Engineer: The target is an XRE family transcriptional regulator from Mucilaginibacter: MLNRKGMAFKPYLVKFFIFCFAPMAKHFISPEAIEIVSRNVRKYRTDKGVSMETLADLIGIEYTVIARLETKKSNPSISVVYAIAKALDISPSLLLSDIA

The starting binder is a nanobody: EVQLLESGGGLVQAGDSLRLSCAASGRTSGKDLMGWFRQAPGKEREFVAAIRRIVGSTYYADSVKGRFTISRDNAKNTVYLQMNSLKPEDTAIYYCAAAERFSSDSYSSEEVYAYWGQGTQVTVSS

Here is the predicted structure of the unmutated complex.
């Protein structure tokens, strides 16, 4: 400490050094893949007349998982994508097809 | 727990039509795959038809394609089997069955179905 007279302890400086903790993992993100899957899930779900709530219930997942997927706010796992295809009784390949 | 109650069986003549009903009660949420099996005297129980009630997909044994139609009324938790052009070979006890949850696998396999009705007799005379 800068002696009790001329130097005040500055605990705030210690905090500045602790801080930047970069994300522990990096994720590959493909906006194109997210767009394709989002569009195809919405298409085939609505073609079958299935609500997002019903689709989530069929799979046993939360509604928000489907909602974030269809609004392009998530990078869904392969497992979720596969489960959606099976719940809708369609080929999983259709959810990755860029022909819609 | 799901309870299944078949109705609509009876005695008819060859060429007649008959409609079976399967009413589901209890915890029916999530019970998507439902089907019909039949067992003739002295034979093993065989697959007839199945429906995925939520998405509407239907499946049929080859022996009944074109003659039988499976359908659903989800508001009543009921599945129907419309049997047209009945033959003496269609004589059997018809069982309604439901899977515990949707199944994408062997819709024609008895092992997929966790719940079974008591059966309704269909007899088709010559």
């Amino acid at each position: 400490m800068l002696n009790r007279k001329g130097m005040a302890f500055k605990p705030y400086l210690v905090k500045f050094f602790i801080f930047c903790f970069a994300p522990m993992a990096k994720h590959f993100i493909s906006p194109e893949a997210i767009e394709i899957v989002s569009r195809n899930v919405r298409k085939y779900r609505t073609d079958k007349g299935v609500s997002m709530e019903t689709l989530a219930d069929l799979i046993g997942i939360e509604y928000t998982v489907i909602a974030r997927l269809e609004t392009k706010k998530s990078n869904p796992s392969i497992s979720v994508v596969y489960a959606i295809a099976k719940a809708l009784d369609i080929s999983p390949s259709l959810l990755l097809s860029d022909i819609a | 727990e799901v309870q299944l109650l078949e109705s609509g069986g009876g005695l008819v003549q060859a060429g007649d039509s008959l409609r079976l009903s399967c009413a589901a009660s209890g915890r029916t949420s999530g019970k998507d795959l439902m089907g019909w099996f039949r067992q003739a005297p002295g034979k093993e129980r065989e697959f007839v038809a199945a429906i995925r009630r939520i998405v509407g997909s239907t499946y049929y044994a080859d022996s009944v394609k074109g003659r039988f139609t499976i359908s659903r009324d989800n508001a009543k938790n009921t599945v129907y089997l419309q049997m047209n052009s009945l033959k003496p070979e269609d004589t059997a006890i018809y069982y309604c069955a439901a899977a515990e949850r949707f199944s994408s696998d062997s819709y024609s396999s008895e092992e997929v179905y966790a719940y079974w009705g008591q059966g309704t007799q269909v007899t088709v005379s010559s």

Where is the site?

Analyst: It spans target K48, T54, L58, I59, Y82, A83, K86, A87 and L88 in helices, plus V50 and D89 in loops. Numbering is sequential along each chain, without an antibody scheme. Every structure and change in binding here is computed, not measured.

Engineer: The starting nanobody has no reliable pose to read contacts from. Tighter or looser binding after V55L and S57I in its CDR2, with S104I and D105S in CDR3?

Analyst: Tighter, by prediction, and this mutant becomes the baseline. L55 rests against target K48 and L88, I57 against target D89, and I104 against target Y82; S105 has no lasting contact. Added nonpolar surface probably helps seat the loops, though no single mutation can take credit.

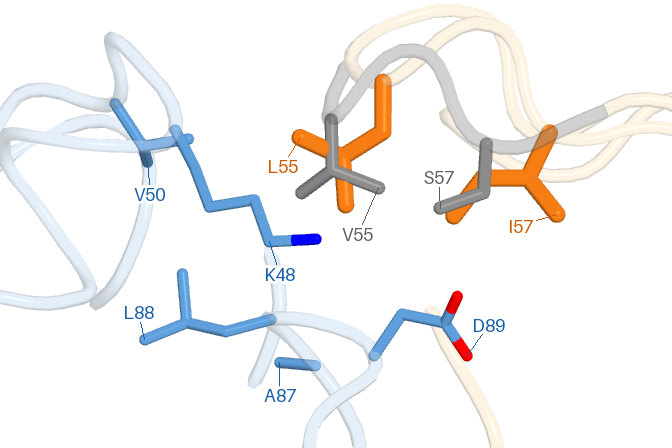
V55L and S57I, with old side chains gray, new ones orange, and target K48, L88 and D89 blue. These views use one predicted model apiece and draw its polar contacts as dashes; some don't hold up in repeat predictions, and the text doesn't count them.

Engineer: Binder S29 grazes target D57, R52 hydrogen-bonds to the backbone of target K86 and A87, L55 meets target L88, and F102 lies against target L58, K86 and A87. Does the S29D, R52E, L55I, F102I mutant bind more tightly than the baseline?

Analyst: No; predicted binding is far weaker, with no dependable pose. Glutamate cannot donate arginine's hydrogen bonds, and isoleucine lacks phenylalanine's broad ring, so either could contribute.

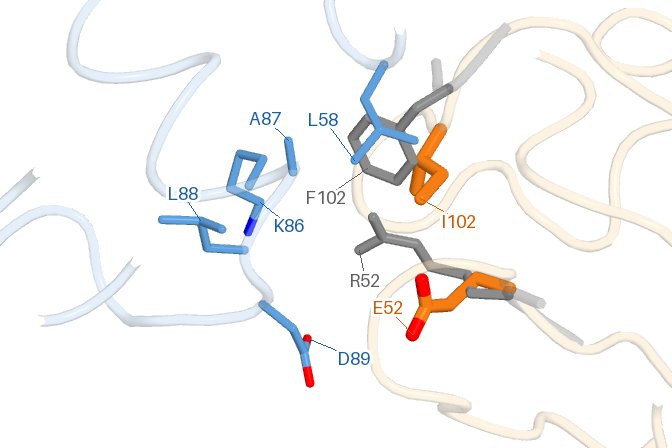
F102I and R52E, overlaid on the baseline pose near target L58, K86 and A87.

Engineer: Binder G30, like S29, brushes target D57, while D32 touches target L58. Do S29I, G30A and D32Y, together with R52E, reduce binding?

Analyst: Yes, sharply, in the model, and the pose becomes uncertain. Reversing the charge at binder position 52 is again suspect, but a bulkier CDR1 may also interfere.

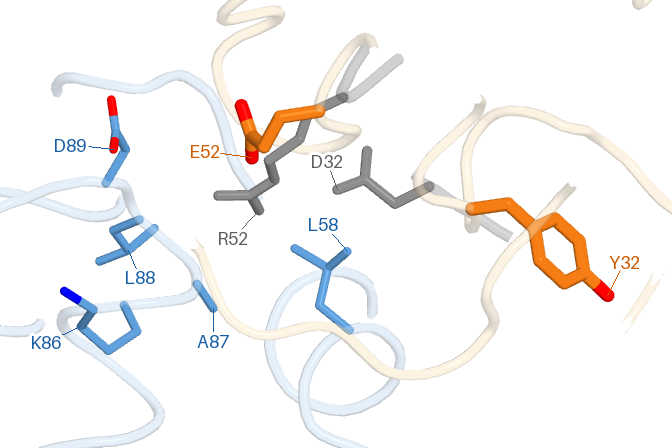
R52E and D32Y, overlaid on the baseline pose near target L58, K86 and A87.

Engineer: How does a mutant fare with G30S, R52S, L55V and F102I, which alter contacts with target D57, A87, L88 and L58 respectively?

Analyst: It is predicted to fare much worse, without a settled pose. Three interface side chains shrink, plausibly leaving gaps against the helices.

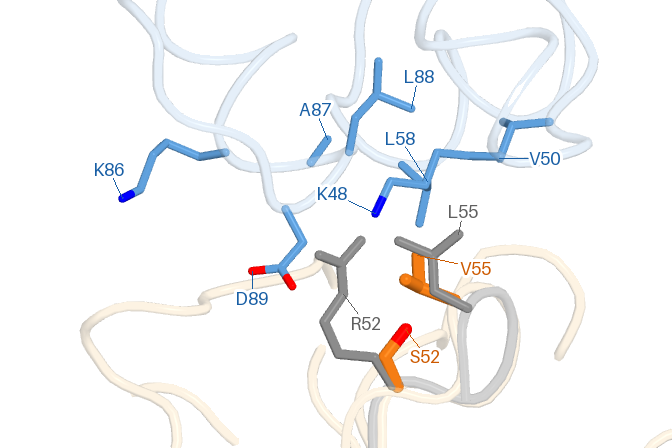
L55V and R52S, overlaid on the baseline pose near target K48, A87 and L88.

Engineer: Binder D32 sits against target L58, and S106 has no regular partner. Is binding impaired by D32W with S106D?

Analyst: Yes, predicted binding is badly impaired, and no clear pose emerges. Tryptophan may crowd target L58, though this pair alone cannot exclude harm from the new aspartate.

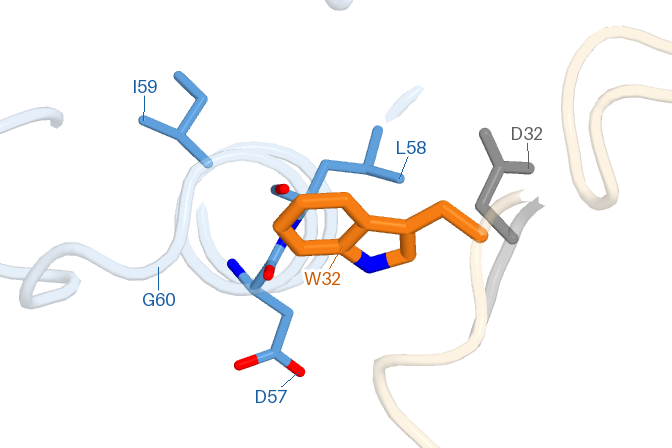
D32W, overlaid on the baseline pose near target D57 and L58.

Engineer: Binder L55 and I57 cover target K48, L88 and D89, while G30 and F102 adjoin target D57 and L58. Tighter or looser after G30S, L55G, I57S and F102V?

Analyst: Far looser, as modelled, with no reliable placement. Stripping nonpolar surface from both CDR2 and CDR3 probably leaves too little to bury.

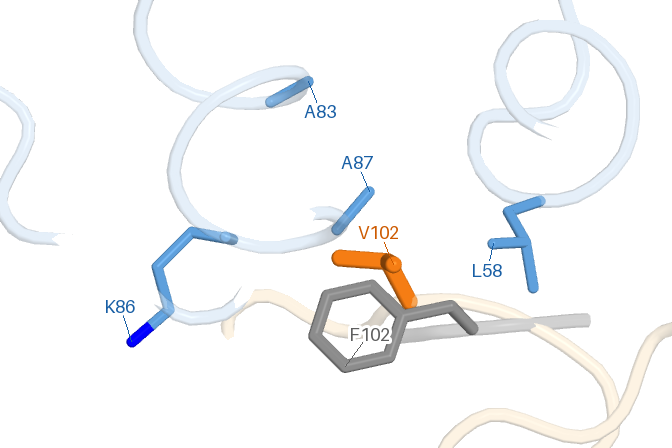
F102V beside target L58, A83, K86 and A87.

Engineer: Binder D32 touches target L58, I57 touches target D89, and R52 and F102 share target A87. Does the D32T, R52F, I57K, F102Q mutant bind more tightly?

Analyst: No; computed binding is much weaker and the pose unresolved. Lysine could in principle pair with target D89, but losing the binder's arginine and the ring at 102 may outweigh that.

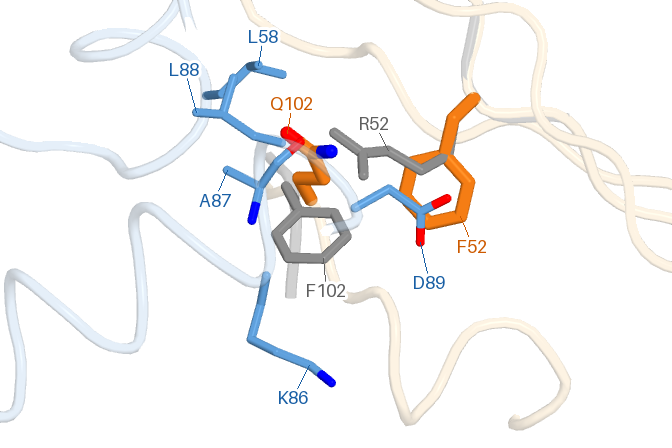
R52F and F102Q, overlaid on the baseline pose near target L58, K86 and A87.

Engineer: Binder I54 contacts target T54 and L58, and R101 contacts target G60. Do I54D and R101I, with D32M and L55D, reduce binding?

Analyst: Yes, greatly, according to the prediction, which finds no firm pose. Aspartates facing the target's leucines would be costly to strip of water, a likely contributor.

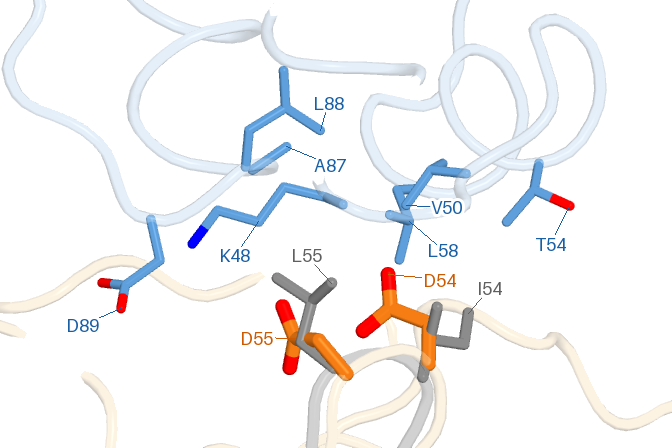
L55D and I54D, overlaid on the baseline pose near target K48, T54, L58 and L88.

Engineer: Binder S106 makes no persistent contact. How does S106D fare alone?

Analyst: About equally, by prediction, so the baseline keeps serine. The aspartate finds no partner either, which points to D32W as the trouble in the earlier pair.

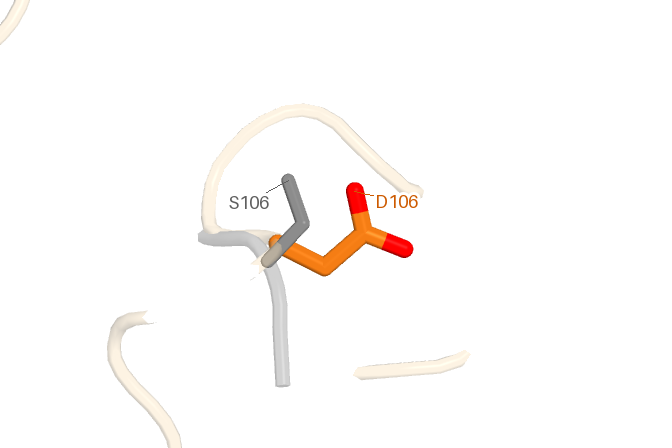
S106D, with no target residue near enough to draw.

Engineer: Binder I104 leans on target Y82, R101 on target G60, and R52 and F102 on target A87. Is binding impaired by R52Y, R101K, F102W and I104G?

Analyst: Yes, severely in the model, leaving the pose undefined. Glycine removes the side chain that meets target Y82, and the new aromatics may fit poorly.

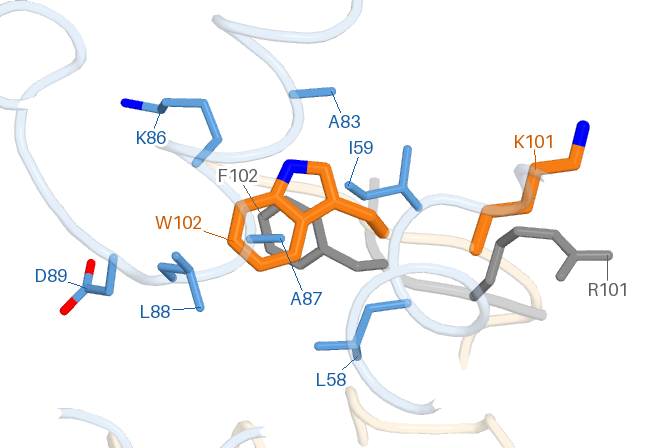
F102W and R101K, overlaid on the baseline pose near target L58, I59 and K86.

Engineer: Binder R52 bonds to the backbone of target K86 and A87. Tighter or looser after R52L alone?

Analyst: Much looser, the prediction says, with no convincing pose. This isolates R52 as important. Its long, positive side chain probably suits the backbone carbonyls near the helix end, to which leucine's side chain cannot hydrogen-bond.

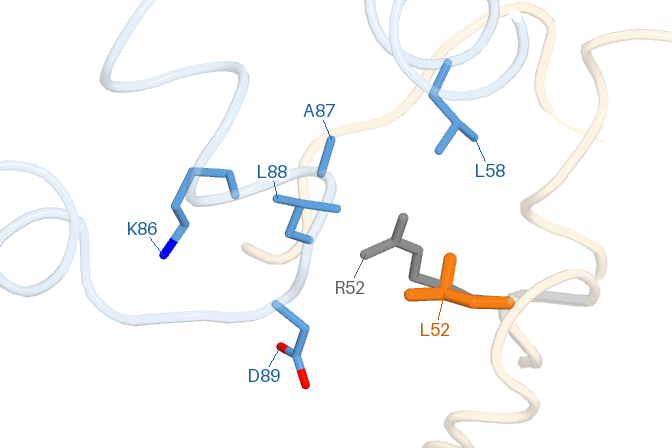
R52L, overlaid on the baseline pose near target K86 and A87.

Engineer: Binder Y107 has no stable contact, while D32 touches target L58. Does the D32W, Y107D mutant bind more tightly than the baseline?

Analyst: No; expected binding is far weaker, and the placement is uncertain. D32W is again the likely burden, so this says little about Y107D.

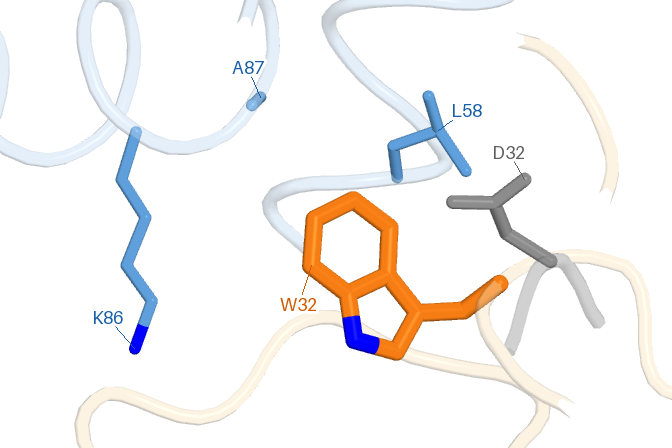
D32W with target L58, K86 and A87.

Engineer: Binder I54 and L55 cover target T54, L58, K48 and L88; R101 and I104 meet target G60 and Y82. Do I54G, L55W, R101K and I104F reduce binding?

Analyst: Yes, predicted binding drops steeply, with no trustworthy pose. A gap beside oversized rings could spoil the fit, however hydrophobic they are.

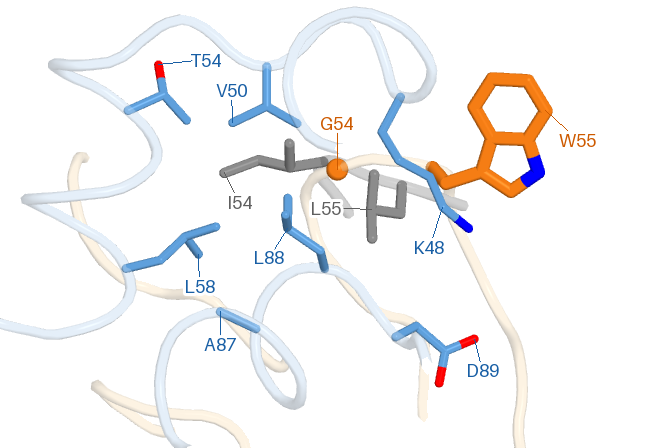
L55W and I54G, overlaid on the baseline pose near target K48, T54, L58 and L88.

Engineer: How does the I54V, I57T, F102K, I104T mutant fare, given that the old residues touch target T54, D89, A87 and Y82 respectively?

Analyst: Far worse, as computed, and without a clear pose. Lysine brings charge to a largely nonpolar patch near target K86, and the smaller side chains probably weaken packing.

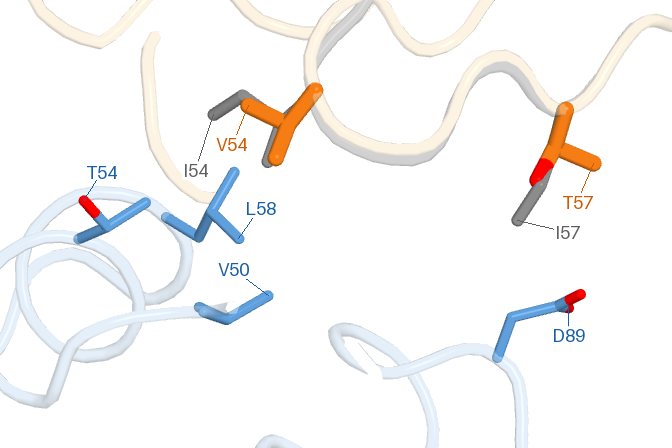
I54V and I57T, overlaid on the baseline pose near target T54, L58 and D89.

Engineer: Neither A99 nor Y107 in the binder's CDR3 consistently touches the target. Is binding impaired by A99P with Y107D?

Analyst: Not at all; predicted binding is greatly enhanced, and both join the baseline. D107 forms a salt bridge with target K86. P99 has no steady contact but may stiffen the loop, so the credit cannot be divided.

The interface also shifts. Binder S29 and G30 gain hydrogen bonds to the backbone of target D57, and D32 to that of target L58. Meanwhile binder R52 loses both of its backbone bonds, and I54 leaves target T54.

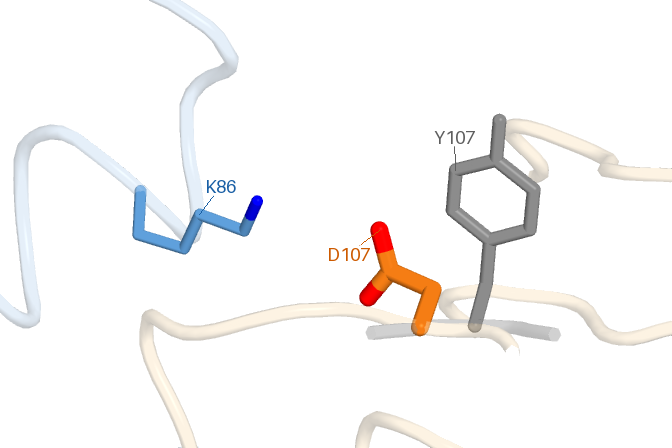
Y107D beside target K86.

Engineer: Binder F102 now nestles among target I59, A83, K86 and A87, and I104 meets target Y82 and K86. G30 bonds to target D57, and L55 still meets target L88. Tighter or looser after G30L, L55F, F102L and I104V?

Analyst: Far looser in the model, with no settled pose. The replacements are all nonpolar, so shape probably matters, and losing glycine may also strain CDR1.

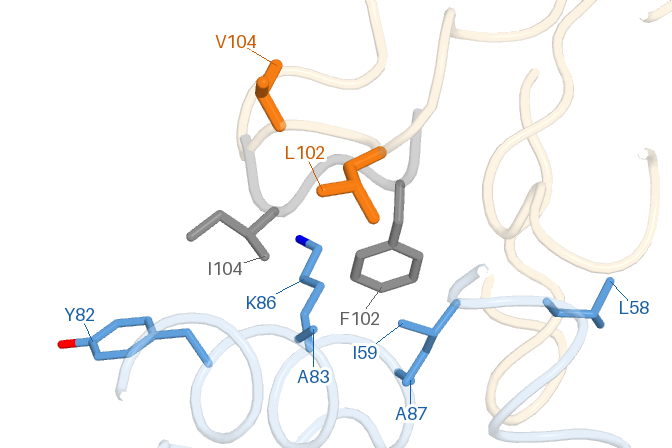
F102L and I104V, overlaid on the baseline pose near target I59, Y82 and K86.

Engineer: Binder R53 touches target L58, while M34 has no regular target contact. Does combining M34I and R53L with L55I and I104S give tighter binding?

Analyst: No; predicted binding is much weaker and the pose unreliable. Serine offers target Y82 little surface, and the other mutations may reshape the loops.

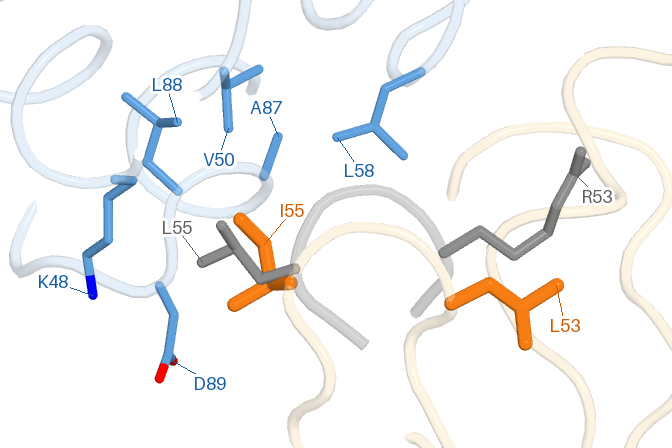
L55I and R53L near target K48, L58 and L88.

Engineer: Binder Y59, in CDR2, has no lasting target contact. Does Y59D reduce binding?

Analyst: No, it increases predicted binding and is kept. D59 has no steady partner either, but binder R52 regains its bond to the backbone of target K86, the S103 backbone bonds to that lysine, and F102 again meets target L58. The recently gained CDR1 bonds disappear. The effect seems indirect, and the contacts do not establish its cause.

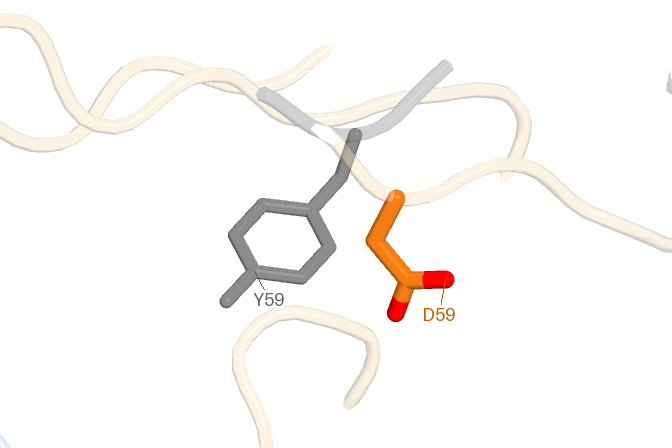
Y59D, with no target residue near enough to draw.

Engineer: Which design is best overall?

Analyst: The one carrying V55L, S57I, Y59D, A99P, S104I, D105S and Y107D: EVQLLESGGGLVQAGDSLRLSCAASGRTSGKDLMGWFRQAPGKEREFVAAIRRILGITDYADSVKGRFTISRDNAKNTVYLQMNSLKPEDTAIYYCAAPERFSISSDSSEEVYAYWGQGTQVTVSS

It is predicted to bind far better than the start, with moderate confidence in its interface.

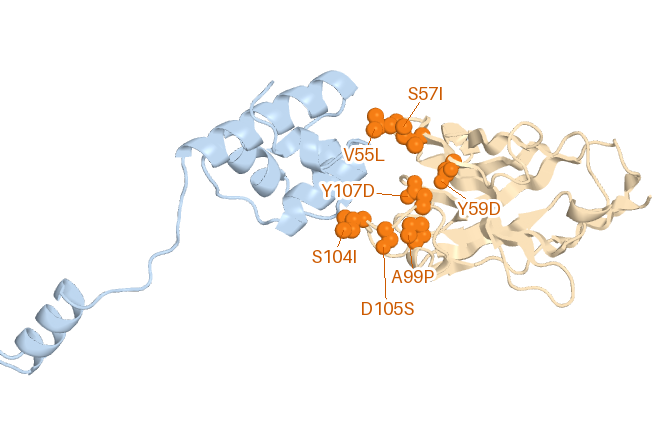
The final complex, target pale blue and binder pale orange, with side chains that differ from the start as orange spheres.

Engineer: What does this target want from a binder?

Analyst: The predictions favor closely fitted nonpolar side chains: binder F102 against target L58, I59, A83, K86 and A87; I54 on target L58; L55 on target K48 and L88; I57 on target D89; and I104 on target Y82.

They also favor polar partners around target K86. In the final model, binder D107 supplies a salt bridge, the backbones of S103 and S105 add hydrogen bonds, and R52 bonds to the backbone of target K86 and A87. Binder D59 and perhaps P99 appear to help indirectly.

They argue against replacing binder R52, putting tryptophan at 32, or resizing or adding charge to the nonpolar contacts. That last warning rests on combined mutations, so it applies more firmly to the patch than to any one position.